The starting design is a nanobody that rests its CDR2 and CDR3 loops against the strands and neighbouring helices of the ribosomal silencing factor RsfS. All structures here are predicted, and every verdict on binding is computed from them rather than measured.

Target sequence: MNDQPLVKLAVQAADSKNAQNIKVLHMNGISVVADYFMITHGSSVKQVHAIASEVKEQAEKNGYETKRMEGYREGRWVLIDLGDVVAHVFHEDDRLYYNLEKLWGEADQIEVGRMLA

Starting nanobody: QVQLQESGGGLVQAGGSLRLSCAAAGRTSSIYSMGWFRQAPGKEREFVGTMSFVLGVTYYADSVKGRFIISRDNAKNTVYLQMNSLKPEDTAVYYCAASRRWFPRDDEYDYWGQGTQVTVSS

Here is the predicted structure of the unmutated complex.
Amino acid sequence: MNDQPLVKLAVQAADSKNAQNIKVLHMNGISVVADYFMITHGSSVKQVHAIASEVKEQAEKNGYETKRMEGYREGRWVLIDLGDVVAHVFHEDDRLYYNLEKLWGEADQIEVGRMLA
Amino acid sequence: QVQLQESGGGLVQAGGSLRLSCAAAGRTSSIYSMGWFRQAPGKEREFVGTMSFVLGVTYYADSVKGRFIISRDNAKNTVYLQMNSLKPEDTAVYYCAASRRWFPRDDEYDYWGQGTQVTVSS
Repeated sequence: MNDQPLVKLAVQAADSKNAQNIKVLHMNGISVVADYFMITHGSSVKQVHAIASEVKEQAEKNGYETKRMEGYREGRWVLIDLGDVVAHVFHEDDRLYYNLEKLWGEADQIEVGRMLA
Repeated sequence: QVQLQESGGGLVQAGGSLRLSCAAAGRTSSIYSMGWFRQAPGKEREFVGTMSFVLGVTYYADSVKGRFIISRDNAKNTVYLQMNSLKPEDTAVYYCAASRRWFPRDDEYDYWGQGTQVTVSS
């Protein structure tokens, strides 16, 4: 992965709330709205809320504007537009989670493990 | 400030197909998704499907999944609903709706068309 402080920050924020199966896709022209998508899930609405809030809070503390946040109240699919990164935080039962990974299957998947050290 | 016009409704026999169109006009630059709803007589309006333009995602109600396909023609500012393998239960007024959300919930559509009748006879 290139030096992408916002990606690392989002991944670390999600991990700090025990987000599961954190994946980062380098969109590379597949999406016009962001360079990277982070896709993860929590096991409950409460955990989805915690993950989403932490990602948003840490990004803002580090000077990144939250341009858009959708779906927070329901906690099924929370979408957070941070500019170069869009975070997708799903409830684990949500069918759309698997469809998004399939939909964007052409994107390069970024190795996340090094971001967590 | 956004006007939506459905067309393509009509009478069709069970097992047949029909394609609805929804043309958007006005200040469409902030419209990021469009969807379809339907309302049968005496029933609540129900979600049929939606397309997020910015995410490239389509999502359908279980009752129509595999039979209905939403598509878009960007050059004409038009969204379509291709309805295949139609059943009498699909009889309803079909409404096009548009949203400023990337992936709206059922109550997050800002603009609505007037509706077009679809009748499926047995």

Numbering runs sequentially along each chain, without an antibody scheme. The binder's W102 lies among target V33, R68, L79, D81 and V86, while the binder's L55 and F103 lean on target W77. Backbone hydrogen bonds tie CDR3 to target R68 and E70. Each candidate changes the parent sequence, meaning the best nanobody so far.

## Candidate 1: L55F and G56A

In CDR2, L55 touches target W77 and L79 and makes a backbone hydrogen bond to target W104, while G56 grazes target L103. In your opinion, do L55F and G56A push affinity up or down?

Far down, by prediction. No reliable pose emerges. The added bulk may crowd the loop, but neither change can be blamed alone.

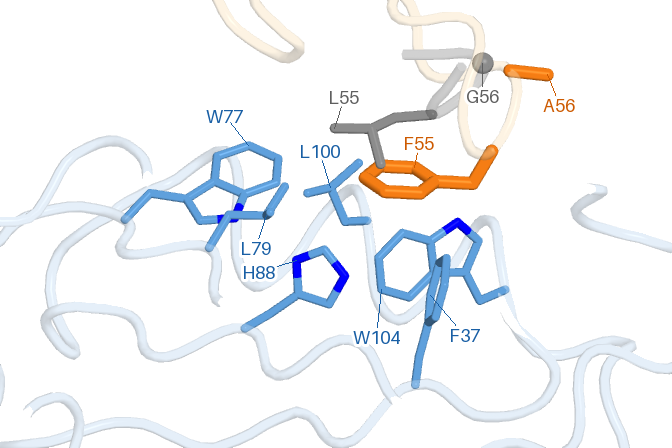
L55F and G56A near target F37, W77, L79 and W104, with old side chains gray, new ones orange and target residues blue. Here and below, any dashes link polar atoms that lie close in one sampled model; some don't hold up in repeat predictions, and the text doesn't count them.

## Candidate 2: L55Y and W102R

L55Y replaces the leucine beside target W77 and L79, and W102R replaces the CDR3 tryptophan lying across the target's strands. Does this candidate bind more tightly than the parent sequence?

No, it is predicted to bind far less tightly. Its placement is uncertain, perhaps because both changes bring polar groups to a largely hydrophobic surface.

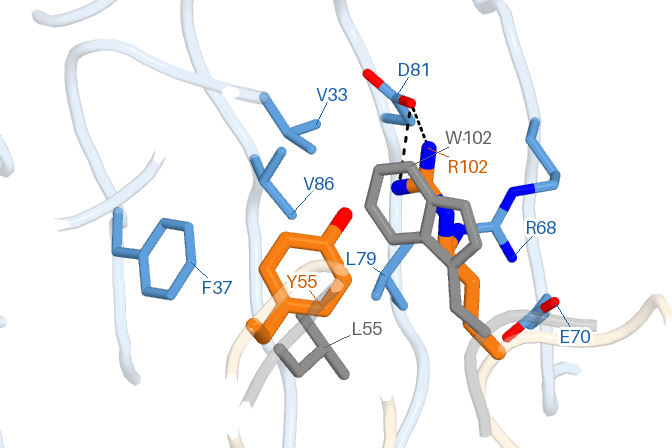
L55Y and W102R with target V33, R68, L79 and D81.

## Candidate 3: G56H

G56H adds a ring where glycine only brushes target L103. What happens to binding?

It likely stays put in the model, and the parent sequence stands. Histidine merely skims target I30, apparently finding room but little to hold.

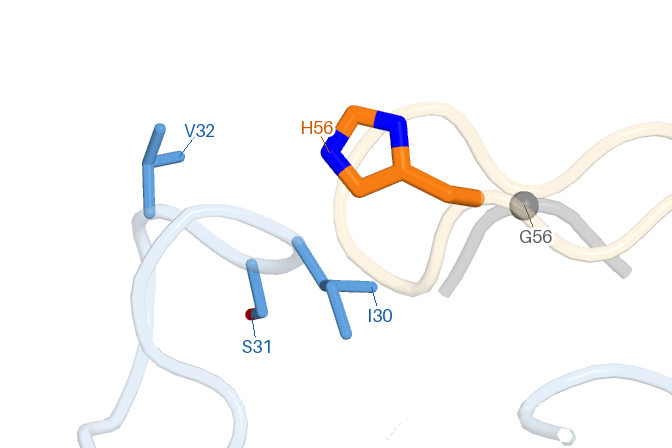
G56H beside target I30, S31 and V32.

## Candidate 4: Y59I

Y59, in CDR2, has no lasting contact with the target. What is your best estimate: does Y59I strengthen, weaken or preserve binding?

It strengthens binding, by the computed estimate, and joins the parent sequence. Isoleucine settles against target Y98, plausibly giving that ring a compact hydrophobic partner.

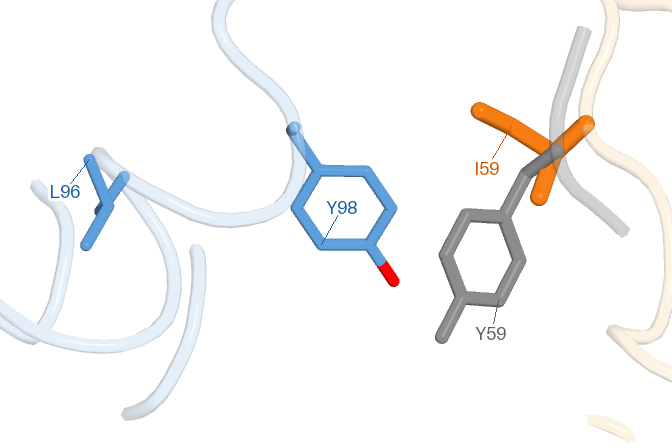
Y59I near target L96 and Y98.

## Candidate 5: F103M and R105F

In CDR3, F103 now touches target W77 and Y98, and R105 hydrogen-bonds to the backbone of target W77. Would you keep or drop a candidate with F103M and R105F?

Drop it; predicted binding suffers. Methionine retains target W77 and the backbone bond to target E70 but loses target Y98, and F105 finds no stable partner. Either loss could outweigh the packing that CDR2 gains on target F37 and W104.

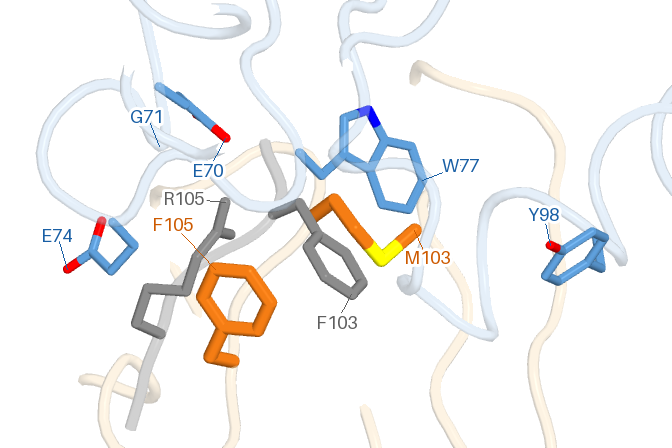
F103M and R105F with target E70, E74, W77 and Y98.

## Candidate 6: Y32K

Y32, in CDR1, lies against target R68. Would you expect Y32K to bind less well than the parent sequence?

Yes, much weaker binding is predicted, with no dependable pose. An aromatic ring can stack on arginine, whereas lysine probably repels it.

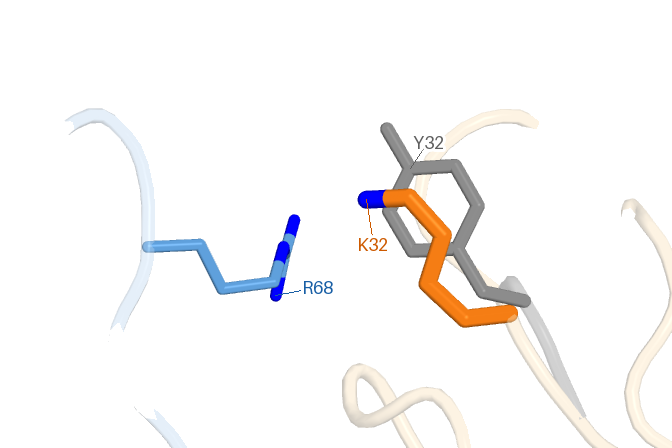
Y32K laid onto the earlier design's pose, beside target R68.

## Candidate 7: V57L and D107R

V57 in CDR2 touches target L100 and L103, while D107 in CDR3 has no regular target partner. Do you think V57L and D107R push affinity up or down?

Up, by prediction, and both enter the parent sequence. The longer leucine keeps valine's contacts and reaches target W77, while the binder's L55 gains packing against target W104. R107 has no persistent contact, so fuller hydrophobic packing is the likelier explanation, though the changes are not tested separately.

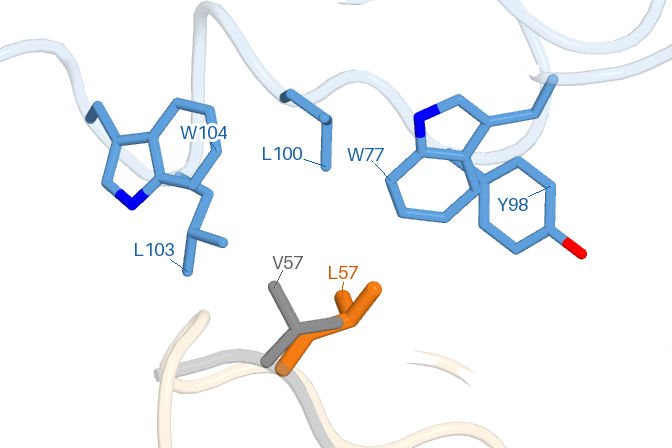
V57L among target W77, L100, L103 and W104.

## Candidate 8: L57G

L57G removes the side chain spanning target W77, L100 and L103. Does this candidate bind more tightly than the parent sequence?

No, far less tightly in the model. Glycine scarcely reaches target L103, the pose shifts, and CDR3 loses contact with target V86 and Y98. The leucine seems to steady more than its own loop.

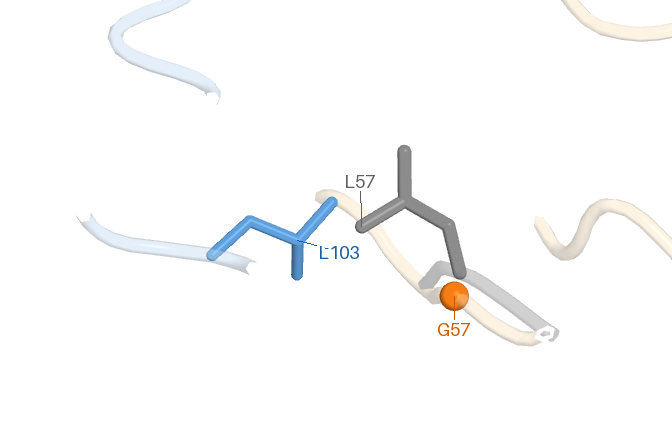
L57G near target L103, with the old binder laid onto the new pose.

## Candidate 9: L57R

L57R puts a long, charged side chain where leucine meets target W77, L100 and L103. What happens to binding?

Predicted binding falls steeply, and no convincing pose remains. This hydrophobic patch presumably cannot compensate for burying a charge.

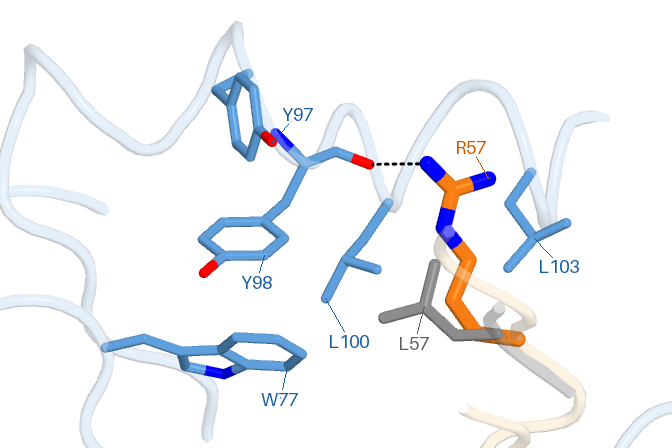
L57R with target W77, Y98, L100 and L103.

## Candidate 10: W102Y

W102Y offers a smaller ring in place of the tryptophan touching target V33, R68, L79, D81 and V86. Would you estimate that it strengthens, weakens or preserves binding?

It weakens binding, by the computed estimate. Tyrosine gains a hydrogen bond to target D81 but loses target V86. The pose shifts, and CDR2 picks up other contacts while losing its packing on target W77 and W104. The new bond apparently cannot replace tryptophan's broad surface.

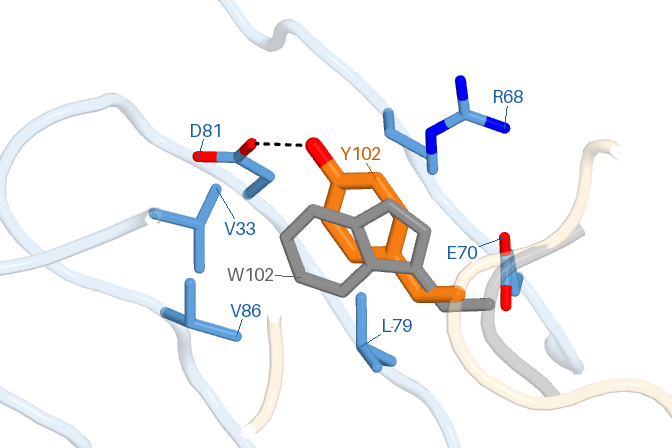
W102Y among target V33, R68, L79, D81 and V86.

## Candidate 11: Y32F and L55W

Y32F removes the hydroxyl from the ring beside target R68, and L55W enlarges the residue touching target W77, L79 and W104. Would you keep this candidate or drop it?

Drop it; modelled binding suffers badly, and no trustworthy pose appears. Crowding at binder position 55 would fit all three aromatic replacements, but each comes with a second change.

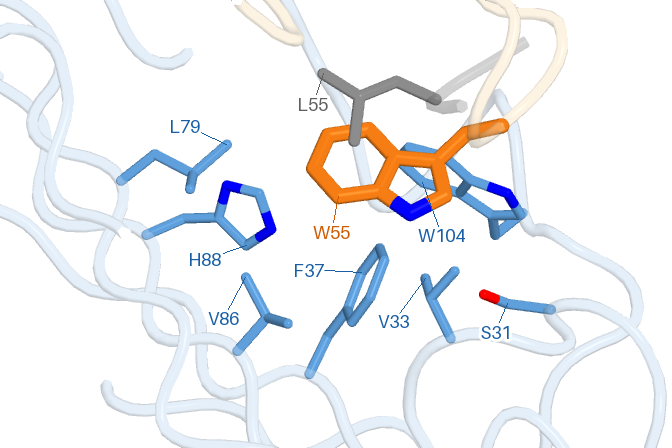
L55W near target V33, F37, L79 and W104.

## Candidate 12: Y32M and G56D

Y32M replaces the ring on target R68 with a flexible chain, and G56D adds a charge where glycine grazes target L103. Would you anticipate weaker binding?

Yes, far weaker binding is expected. Neither new residue holds a contact, and the binder's L55 loses target W104. The missing ring, a disturbed CDR2 or both could be responsible.

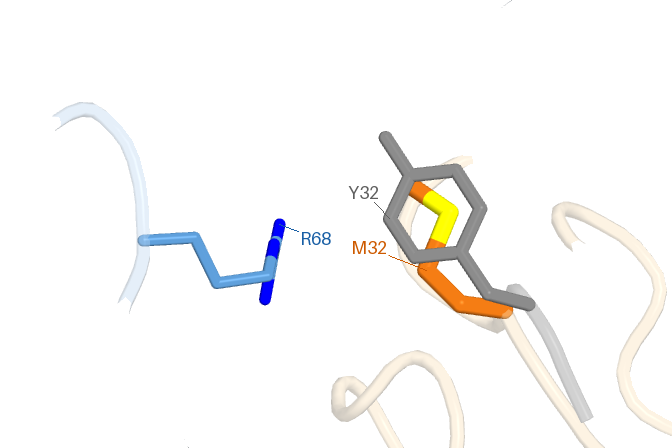
Y32M beside target R68.

## Candidate 13: R105F

R105 now touches target G71 and hydrogen-bonds to the backbone of target W77. In your view, does R105F alone push affinity up or down?

Down, the prediction says. Phenylalanine meets target R76 and Y98, but its side chain cannot make that bond, and the binder's L57 loses target L100. The polar link seems worth more than the new packing.

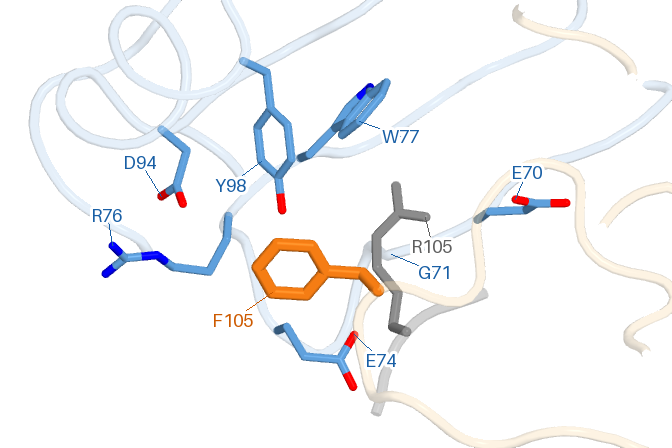
R105F with target G71, R76, W77 and Y98.

## Candidate 14: F103P

F103 rests on target W77 and Y98 and shares a backbone hydrogen bond with target E70. Does F103P bind more tightly than the parent sequence?

No, its predicted binding is far weaker. Proline still touches both rings, but the bond disappears and the pose is different. Proline lacks a backbone NH, which probably breaks the pairing with the target's strand.

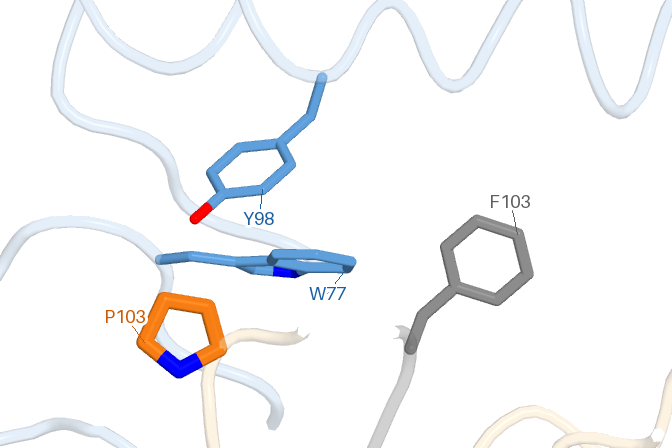
F103P near target W77 and Y98, with the old binder laid onto the new pose.

## Candidate 15: L57F

L57F substitutes a larger hydrophobic side chain for the leucine against target W77, L100 and L103. What happens to binding?

It likely goes down, according to the model. Phenylalanine keeps those partners, but the binder's L55 loses target W104, suggesting that the ring disturbs neighbouring packing.

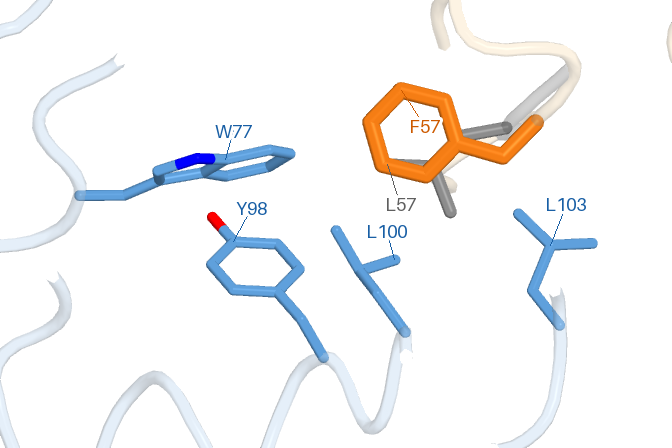
L57F among target W77, Y98, L100 and L103.

## Candidate 16: W102Q

W102Q puts an amide where tryptophan covers target V33, L79, V86 and their neighbours. By your best estimate, does it strengthen, weaken or preserve binding?

It greatly weakens predicted binding, leaving no credible pose. Glutamine can form hydrogen bonds but presumably offers too little nonpolar surface.

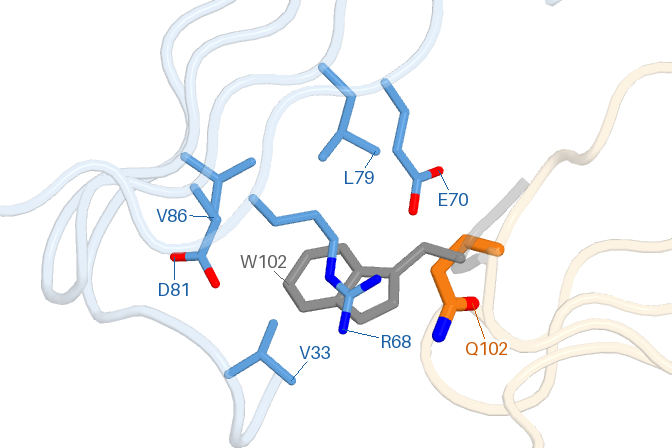
W102Q laid onto the earlier design's pose, with target V33, R68, L79 and V86.

## What RsfS wants from a binder

The best design carries V57L, Y59I and D107R. It has a confidently modelled interface and is predicted to bind far better than the start.

Final nanobody: QVQLQESGGGLVQAGGSLRLSCAAAGRTSSIYSMGWFRQAPGKEREFVGTMSFVLGLTIYADSVKGRFIISRDNAKNTVYLQMNSLKPEDTAVYYCAASRRWFPRDREYDYWGQGTQVTVSS

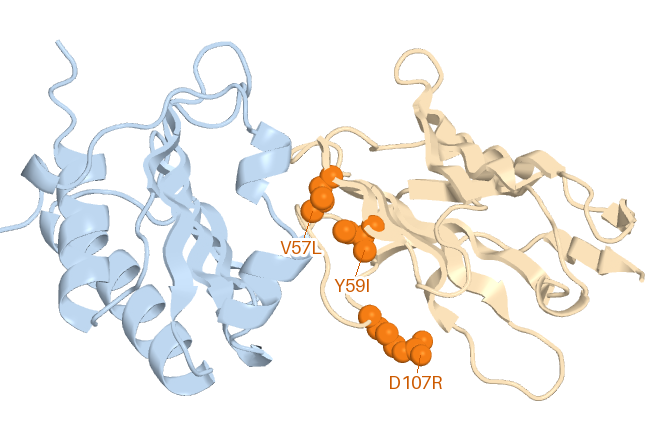
The whole final complex, with the target pale blue, the binder pale orange and the side chains that differ from the start as orange spheres.

In the binder's CDR3, the predictions favor tryptophan at 102 over target V33, L79 and V86, phenylalanine at 103 with its backbone bonded to target E70, and arginine at 105 reaching the backbone of target W77. In CDR1, they favor tyrosine at 32 against target R68.

In CDR2, they favor medium-sized aliphatic side chains: leucine at 57 between target W77, L100 and L103, isoleucine at 59 on target Y98 and, less certainly, leucine at 55. They argue against glycine, arginine or an aromatic ring at binder position 57, lysine at 32, smaller or more polar residues at 102, proline at 103 and phenylalanine at 105.